Designing a minibinder against a deaminase-reductase domain

A phenylalanine on a helix of the target, a bifunctional deaminase-reductase domain-containing protein, presents its ring to the second helix of a 73-residue minibinder. Around it, the site mixes nonpolar side chains, acidic residues and a glycine-rich loop.

Target: MSNKVVLYIAMSLDGYIARKDGSVDWLFDVEGDGGDNGYAAFYQTIGTVVMGRTTYEDVLKLSEDFPYADRPTYVLSRSEQPPAPHVQFTTEPVESLIPHLQQASDADVWIVGGGQVVQAVMEKRLLHEIEVAIIPKILGEGIPLFPEGIVPSNLKMMGTQTLGQIISIRYQVQI

Starting binder: SQLEAEQRMVERRRERQRRKIADSPAGPELAARLERIVEQARRALPILRGAGVSPLLRWFESELQELEEEAAR

Predicted starting complex, target first:
């Protein structure tokens, strides 16, 4: 069984991950499962974590504890970076890096973000699975999960989970 | 758990921000706004996943910076 490259994301029913200004008012009254909405079970399937440098820096601004310290973690950077706790910086392009990590990882490879990394992985057809939480909101505009011009893909539904008013759907990405 | 780490992170930021606004003449109003900002972040964290976390964190920092600027006036 080969390790998968996975995206784990939440979006509005109409396909947005955030309002244009980043505000989160639309999530304030959303009823989930009362706990972590499946995060711990998802994280147990992950052997390696990958993120862009901006996402890494965002996490560090607010964290004394790096949330992925118990997994190999790779931070994509356009330039060499000095060593830092818990992560390896890499300038390797995704089409070289991701297959290597997929082979080397103990379990699935999780693409955390940001959006440029996610889009690059999708454009290079390196993404195998999408687990999406559908939030019961219609935003009408915002930052899309799948902007116009993204590579068309067919999906096979692999499973669903109800989390209060949220439905989480796991899709296999077809070529 | 990673969610617990994120919640501790938000709480540490709340405490730091409380100290920064404590001496402002508008302190009580700013404190109430801070609590609303923190509550929104805490409710959003378990719902958000992966790439969605960065907009939340940027929004949170932006809201806290605006509080600091108002406290300094």
């Amino acid at each position: 069984m080969s390790n998968k490259v996975v995206l784990y994301i939440a979006m509005s029913l109409d396909g947005y991950i955030a309002r244009k200004d980043g505000s989160v008012d639309w999530l304030f009254d959303v009823e989930g499962d009362g706990g972590d909405n499946g995060y711990a079970a998802f994280y147990q399937t992950i052997g390696t974590v990958v993120m862009g440098r901006t996402t890494y820096e965002d996490v560090l601004k607010l964290s004394e504890d790096f949330p992925y310290a118990d997994r190999p973690t790779y931070v994509l950077s356009r330039s060499e970076q000095p060593p830092a706790p818990h992560v390896q910086f890499t300038t390797e392009p995704v089409e070289s890096l991701i297959p290597h990590l997929q082979q080397a990882s103990d379990a699935d490879v999780w693409i955390v973000g940001g959006g440029q990394v996610v889009q690059a992985v999708m454009e290079k057809r390196l993404l195998h699975e999408i687990e999406v939480a559908i939030i019961p909101k219609i935003l009408g505009e915002g930052i899309p999960l799948f902007p116009e011009g993204i590579v068309p893909s067919n999906l096979k539904m692999m499973g669903t989970q109800t989390l209060g008013q949220i439905i989480s759907i796991r899709y296999q990405v077809q070529i | 758990s990673q969610l617990e780490a994120e919640q501790r992170m938000v709480e540490r930021r709340r405490e730091r921000q409380r100290r920064k606004i404590a001496d402002s003449p508008a302190g009580p109003e700013l404190a109430a706004r801070l609590e609303r900002i923190v509550e929104q972040a805490r409710r959003a964290l378990p719902i958000l996943r992966g790439a969605g976390v960065s907009p939340l964190l940027r929004w949170f920092e932006s809201e806290l910076q605006e509080l600091e600027e108002e406290a300094a006036r």

Nothing here was measured in a laboratory: all structures and outcomes are computed. Each candidate mutates the baseline, the best design so far, and is compared with it.

(1) R49L is predicted to bind worse. Binder Arg49, in the loop between helices 2 and 3, hydrogen-bonds to target Tyr8, Ser168 and the Asn37 backbone, and lies against Ile9, Ala10 and Ala133. Leucine touches only target Tyr39, apparently lacking the reach and polar tip this position needs. Arg49 stays.

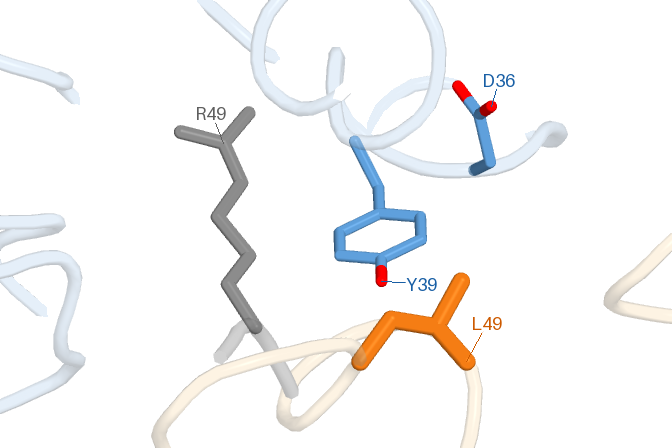
R49L near target Asp36 and Tyr39, with the old binder laid onto the new pose, the old side chain gray, the new one orange and target residues blue. The close-ups each come from a single predicted structure, whose polar contacts are dashed; the text counts only contacts that most of the models share.

(2) With A51E, predicted affinity is higher. Binder residue 51, in helix 3, keeps its backbone hydrogen bond to target Val112, and its contact with Gly113 extends to Gly114. Glycines leave their backbone accessible, and the longer side chain probably covers more of it. This candidate becomes the baseline.

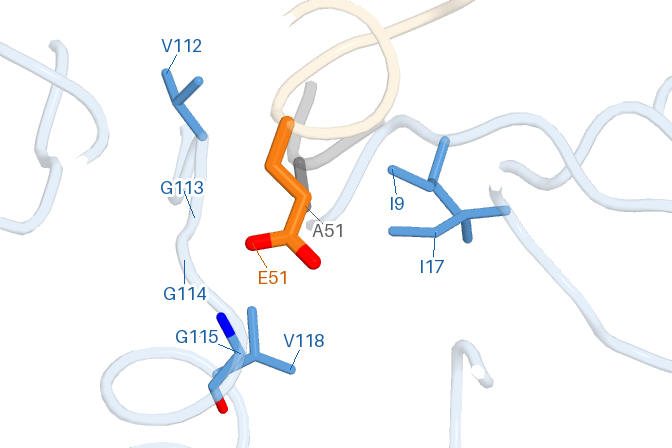
A51E beside target Val112, Gly113, Gly114 and Gly115.

(3) R58I is predicted to destabilize the complex. In binder helix 3, Arg58 forms a salt bridge with target Asp58. Isoleucine rests against target Leu62 instead, which seems a poor exchange for the charge pair. The mutation is dropped.

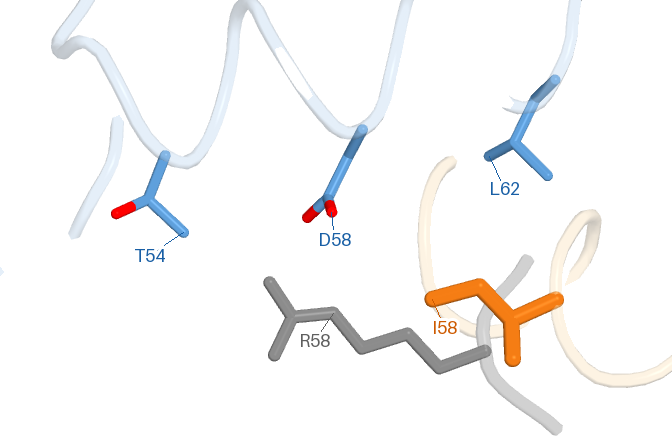
R58I with target Asp58 and Leu62.

(4) S54A leaves predicted affinity about the same. Binder Ser54, also in helix 3, hydrogen-bonds to target Asp58, whereas alanine merely touches it. The hydroxyl therefore appears dispensable, and the baseline stands.

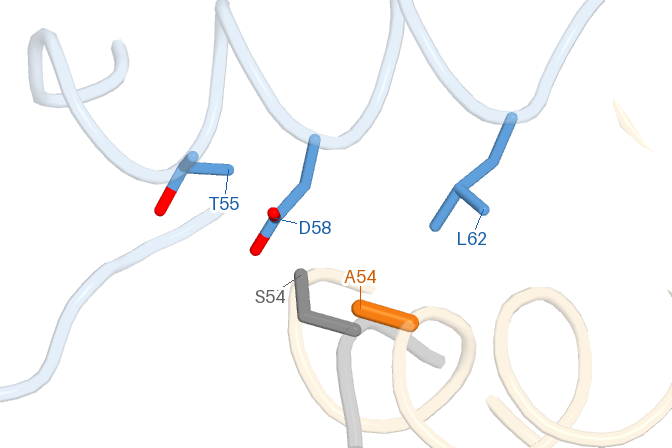
S54A near target Thr55, Asp58 and Leu62.

(5) L56K is predicted to bind far worse. Leu56 of binder helix 3 sits against target Val24, but with lysine no reliable arrangement of the complex emerges. A charge at this nonpolar contact is a plausible cause, though there are no new contacts to examine. Leucine is retained.

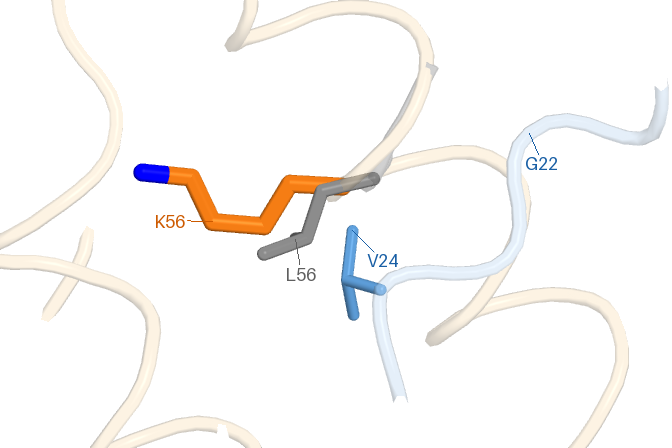
L56K with target Gly22 and Val24.

(6) Predicted affinity is far lower for R49Y. The model cannot place this binder with confidence, so what becomes of the hydrogen bonds from Arg49 is unknown. A rigid ring presumably cannot follow arginine's path to target Tyr8 and Asn37. Neither leucine nor tyrosine replaces Arg49 in the baseline.

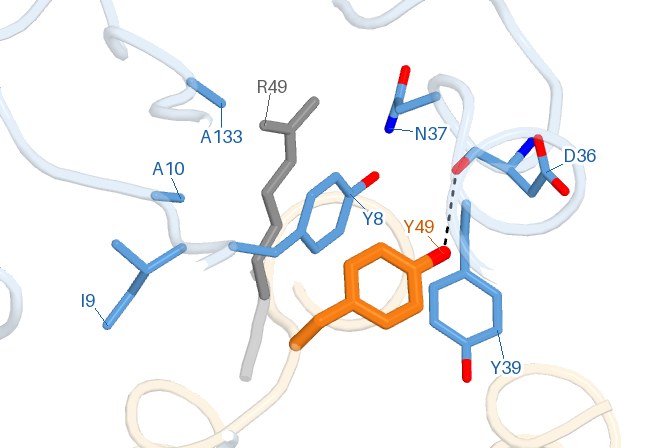
R49Y among target Tyr8, Ile9, Asn37 and Tyr39.

(7) Q2P is predicted to stabilize the complex. At the start of binder helix 1, Gln2 contacts target Tyr39, Pro67 and Tyr68 and hydrogen-bonds to both tyrosines. Proline gives up those bonds but keeps the packing and adds target Tyr43, while binder Leu3 gains Tyr39 and binder Ala5 gains Pro67. Proline suits both the first turn of a helix and aromatic neighbors, which may explain the gain. Pro2 joins Glu51 in the baseline.

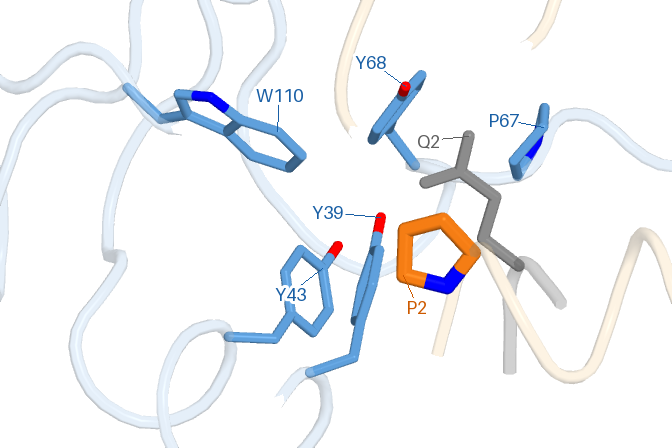
Q2P among target Tyr39, Tyr43, Pro67 and Tyr68.

(8) M9A makes little difference to predicted binding. Met9 in binder helix 1 touches target Glu64, while alanine contacts Leu62 and Ser63. A long side chain seems unnecessary here, but shortening it brings no advantage, so Met9 remains.

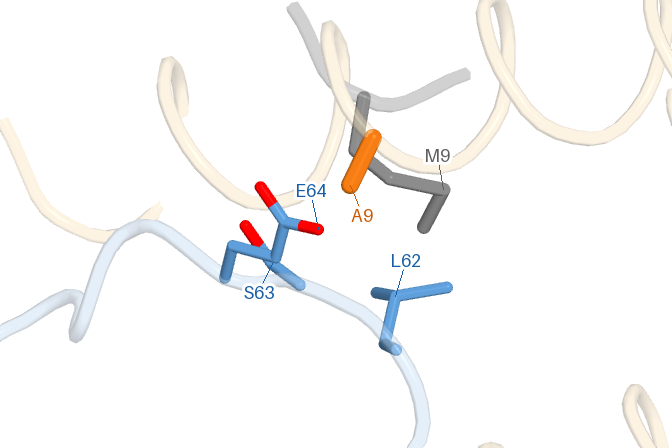
M9A alongside target Leu62, Ser63 and Glu64.

(9) For E51G, predicted affinity is lower. In the current baseline, binder Glu51 lies against target Ile17, Gly113 and Gly114. Glycine loses all of this packing and keeps only the backbone bond to Val112, suggesting that the side chain itself contributes. Glycine's flexibility may also weaken the helix. Glu51 is kept.

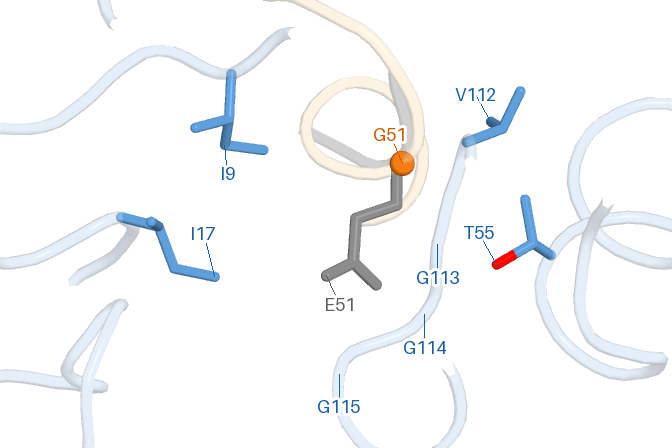
E51G with target Ile17, Val112, Gly113 and Gly114.

(10) E51S is predicted to bind worse. Serine preserves the bond to target Val112 and touches Gly113, much as the original alanine does, but misses Ile17 and Gly114. The salt bridges from binder Arg12 and Arg16 to target Glu64 also disappear, although binder Arg8 gains one with Asp65. A small side chain again looks insufficient, and the baseline is unchanged.

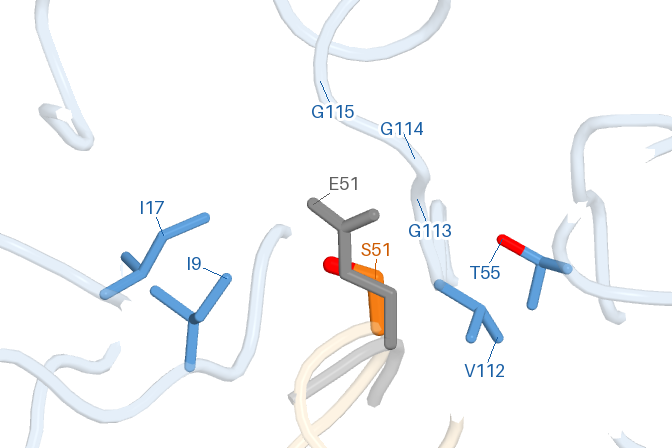
E51S next to target Ile17 and the Val112 to Gly115 segment.

(11) P55L has essentially no effect on predicted affinity. Pro55 in binder helix 3 only grazes target Ala18, Gly22 and Val24, whereas leucine settles against Ile17, Ala18 and Ile143. Elsewhere some contacts form and others vanish, including that of binder Ile47 with target Ile166, perhaps cancelling the benefit. The mutation is not adopted.

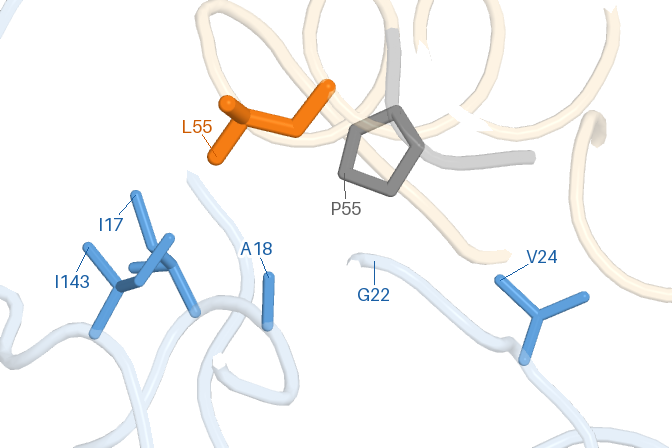
P55L with target Ile17, Ala18, Val24 and Ile143.

(12) I47W is predicted to destabilize the complex greatly. Ile47, at the end of binder helix 2, fits against target Val30, Ile135 and Ile166. Tryptophan yields no trustworthy model of the complex, possibly because its ring is too large for this nonpolar space. Isoleucine stays.

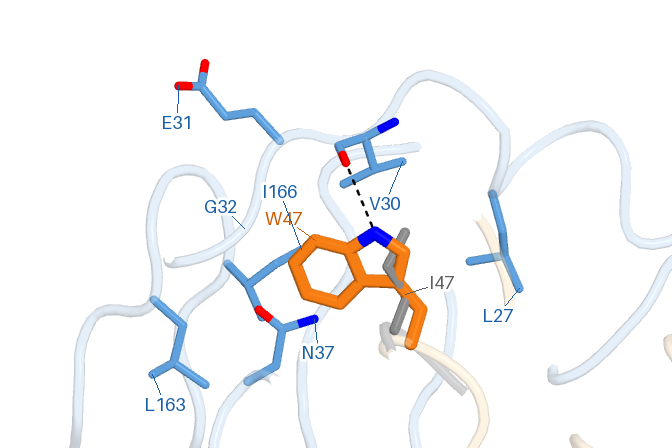
I47W near target Leu27, Val30, Leu163 and Ile166.

(13) With E51P, the design is predicted to bind far worse. Proline touches target Ile9 and Val112 but loses the packing on Ile17, Gly113 and Gly114, as well as the backbone bond to Val112. Every other residue tried here keeps that bond, and proline has no amide hydrogen to donate, which probably explains the larger penalty. The baseline keeps Glu51.

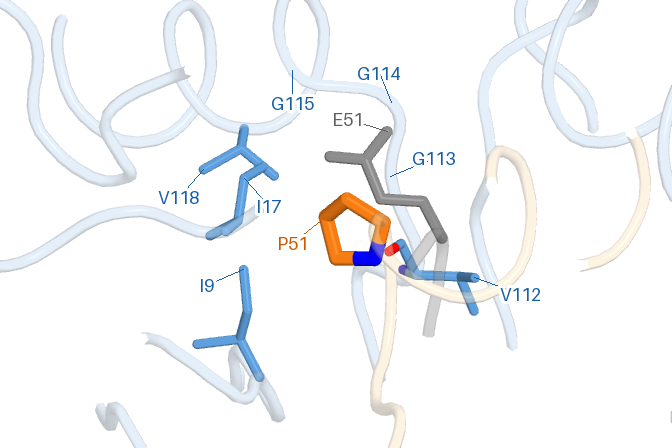
E51P beside target Ile9, Ile17, Val112 and Gly113.

(14) S54L is predicted to bind better. Binder Ser54 now simply rests on target Asp58; leucine keeps that contact and reaches Val59. In addition, binder Glu51 gains a hydrogen bond to the target Gly115 backbone, and binder Ser1 meets target Tyr43. Since alanine is neutral here, the benefit likely comes from added nonpolar bulk rather than removal of the hydroxyl. Leu54 enters the baseline.

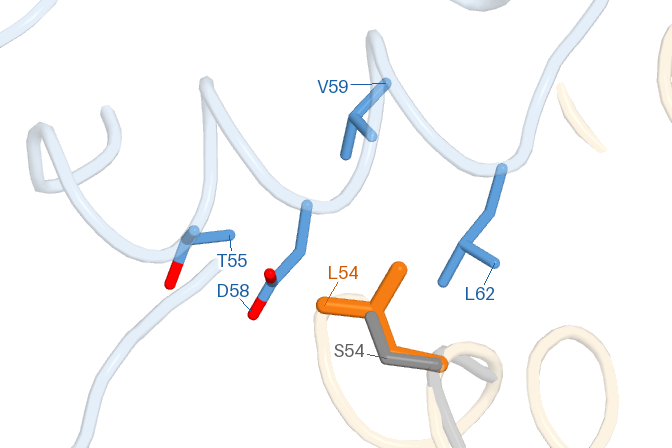
S54L with target Asp58, Val59 and Leu62.

(15) Predicted affinity is about unchanged by P46N. Pro46 in binder helix 2 touches target Asp36 and makes a backbone hydrogen bond to Asn37. Asparagine preserves both and adds a bond to the Gly35 backbone. Such a bond may only replace one to water, but the contacts do not settle why nothing is gained. Pro46 is retained.

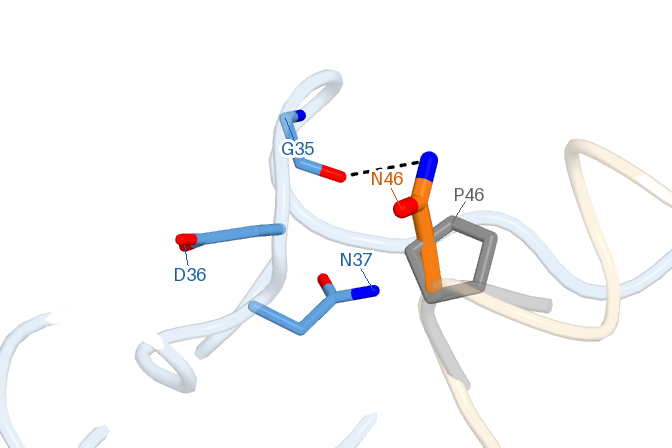
P46N along target Gly35, Asp36 and Asn37.

(16) P2Q is predicted to destabilize the complex. The restored binder glutamine forms hydrogen bonds with target Tyr39, Pro67 and Tyr68, yet loses proline's packing on Tyr39 and Tyr43. Binder Glu51 also loses its bond to target Gly115. As in candidate 7, a ring against the tyrosines appears worth more than polar contacts, and Pro2 stays.

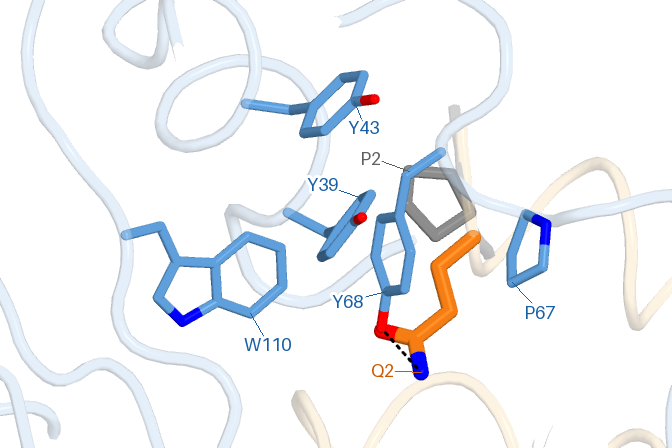
P2Q with target Tyr39, Tyr43, Pro67 and Tyr68.

The best design is candidate 14, carrying Q2P/A51E/S54L. Its interface is modelled with confidence, and it is predicted to bind far better than the starting binder.

Final binder: SPLEAEQRMVERRRERQRRKIADSPAGPELAARLERIVEQARRALPILRGEGVLPLLRWFESELQELEEEAAR

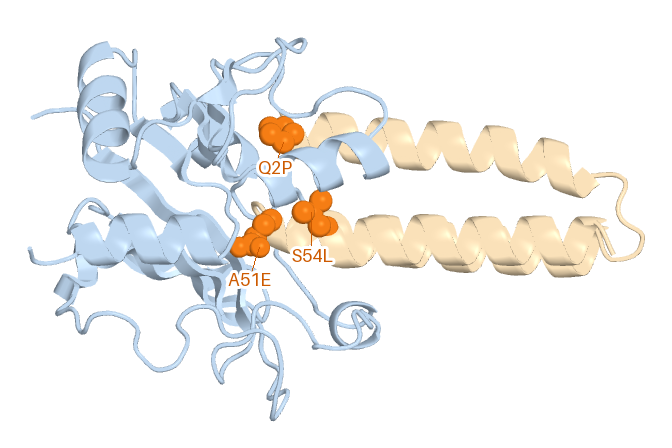
The whole final complex, with the target pale blue, the binder pale orange and the side chains that differ from the start as orange spheres.

The predictions favor a binder anchored around the junction of helices 2 and 3. They call for arginine at 49 to reach target Tyr8 and Asn37, and glutamate at 51 to cover Ile17 and the glycine loop while its backbone bonds to Val112. They favor aliphatic side chains against the nonpolar patches: Ile47 on target Val30, Ile135 and Ile166, Leu54 on Val59, and Leu56 on Val24. Binder Arg58 supplies a charge partner for target Asp58, and binder Pro2 a ring for the tyrosine cluster. Target Phe28 is covered by binder Gln40, Ala44 and Trp59, whose importance is untested.

Binder positions 9, 46 and 55 tolerate the substitutions tried without predicted gain. The predictions disfavor glutamine at 2, leucine at 49, glycine or serine at 51 and isoleucine at 58, and weigh most heavily against tryptophan at 47, tyrosine at 49, proline at 51 and lysine at 56.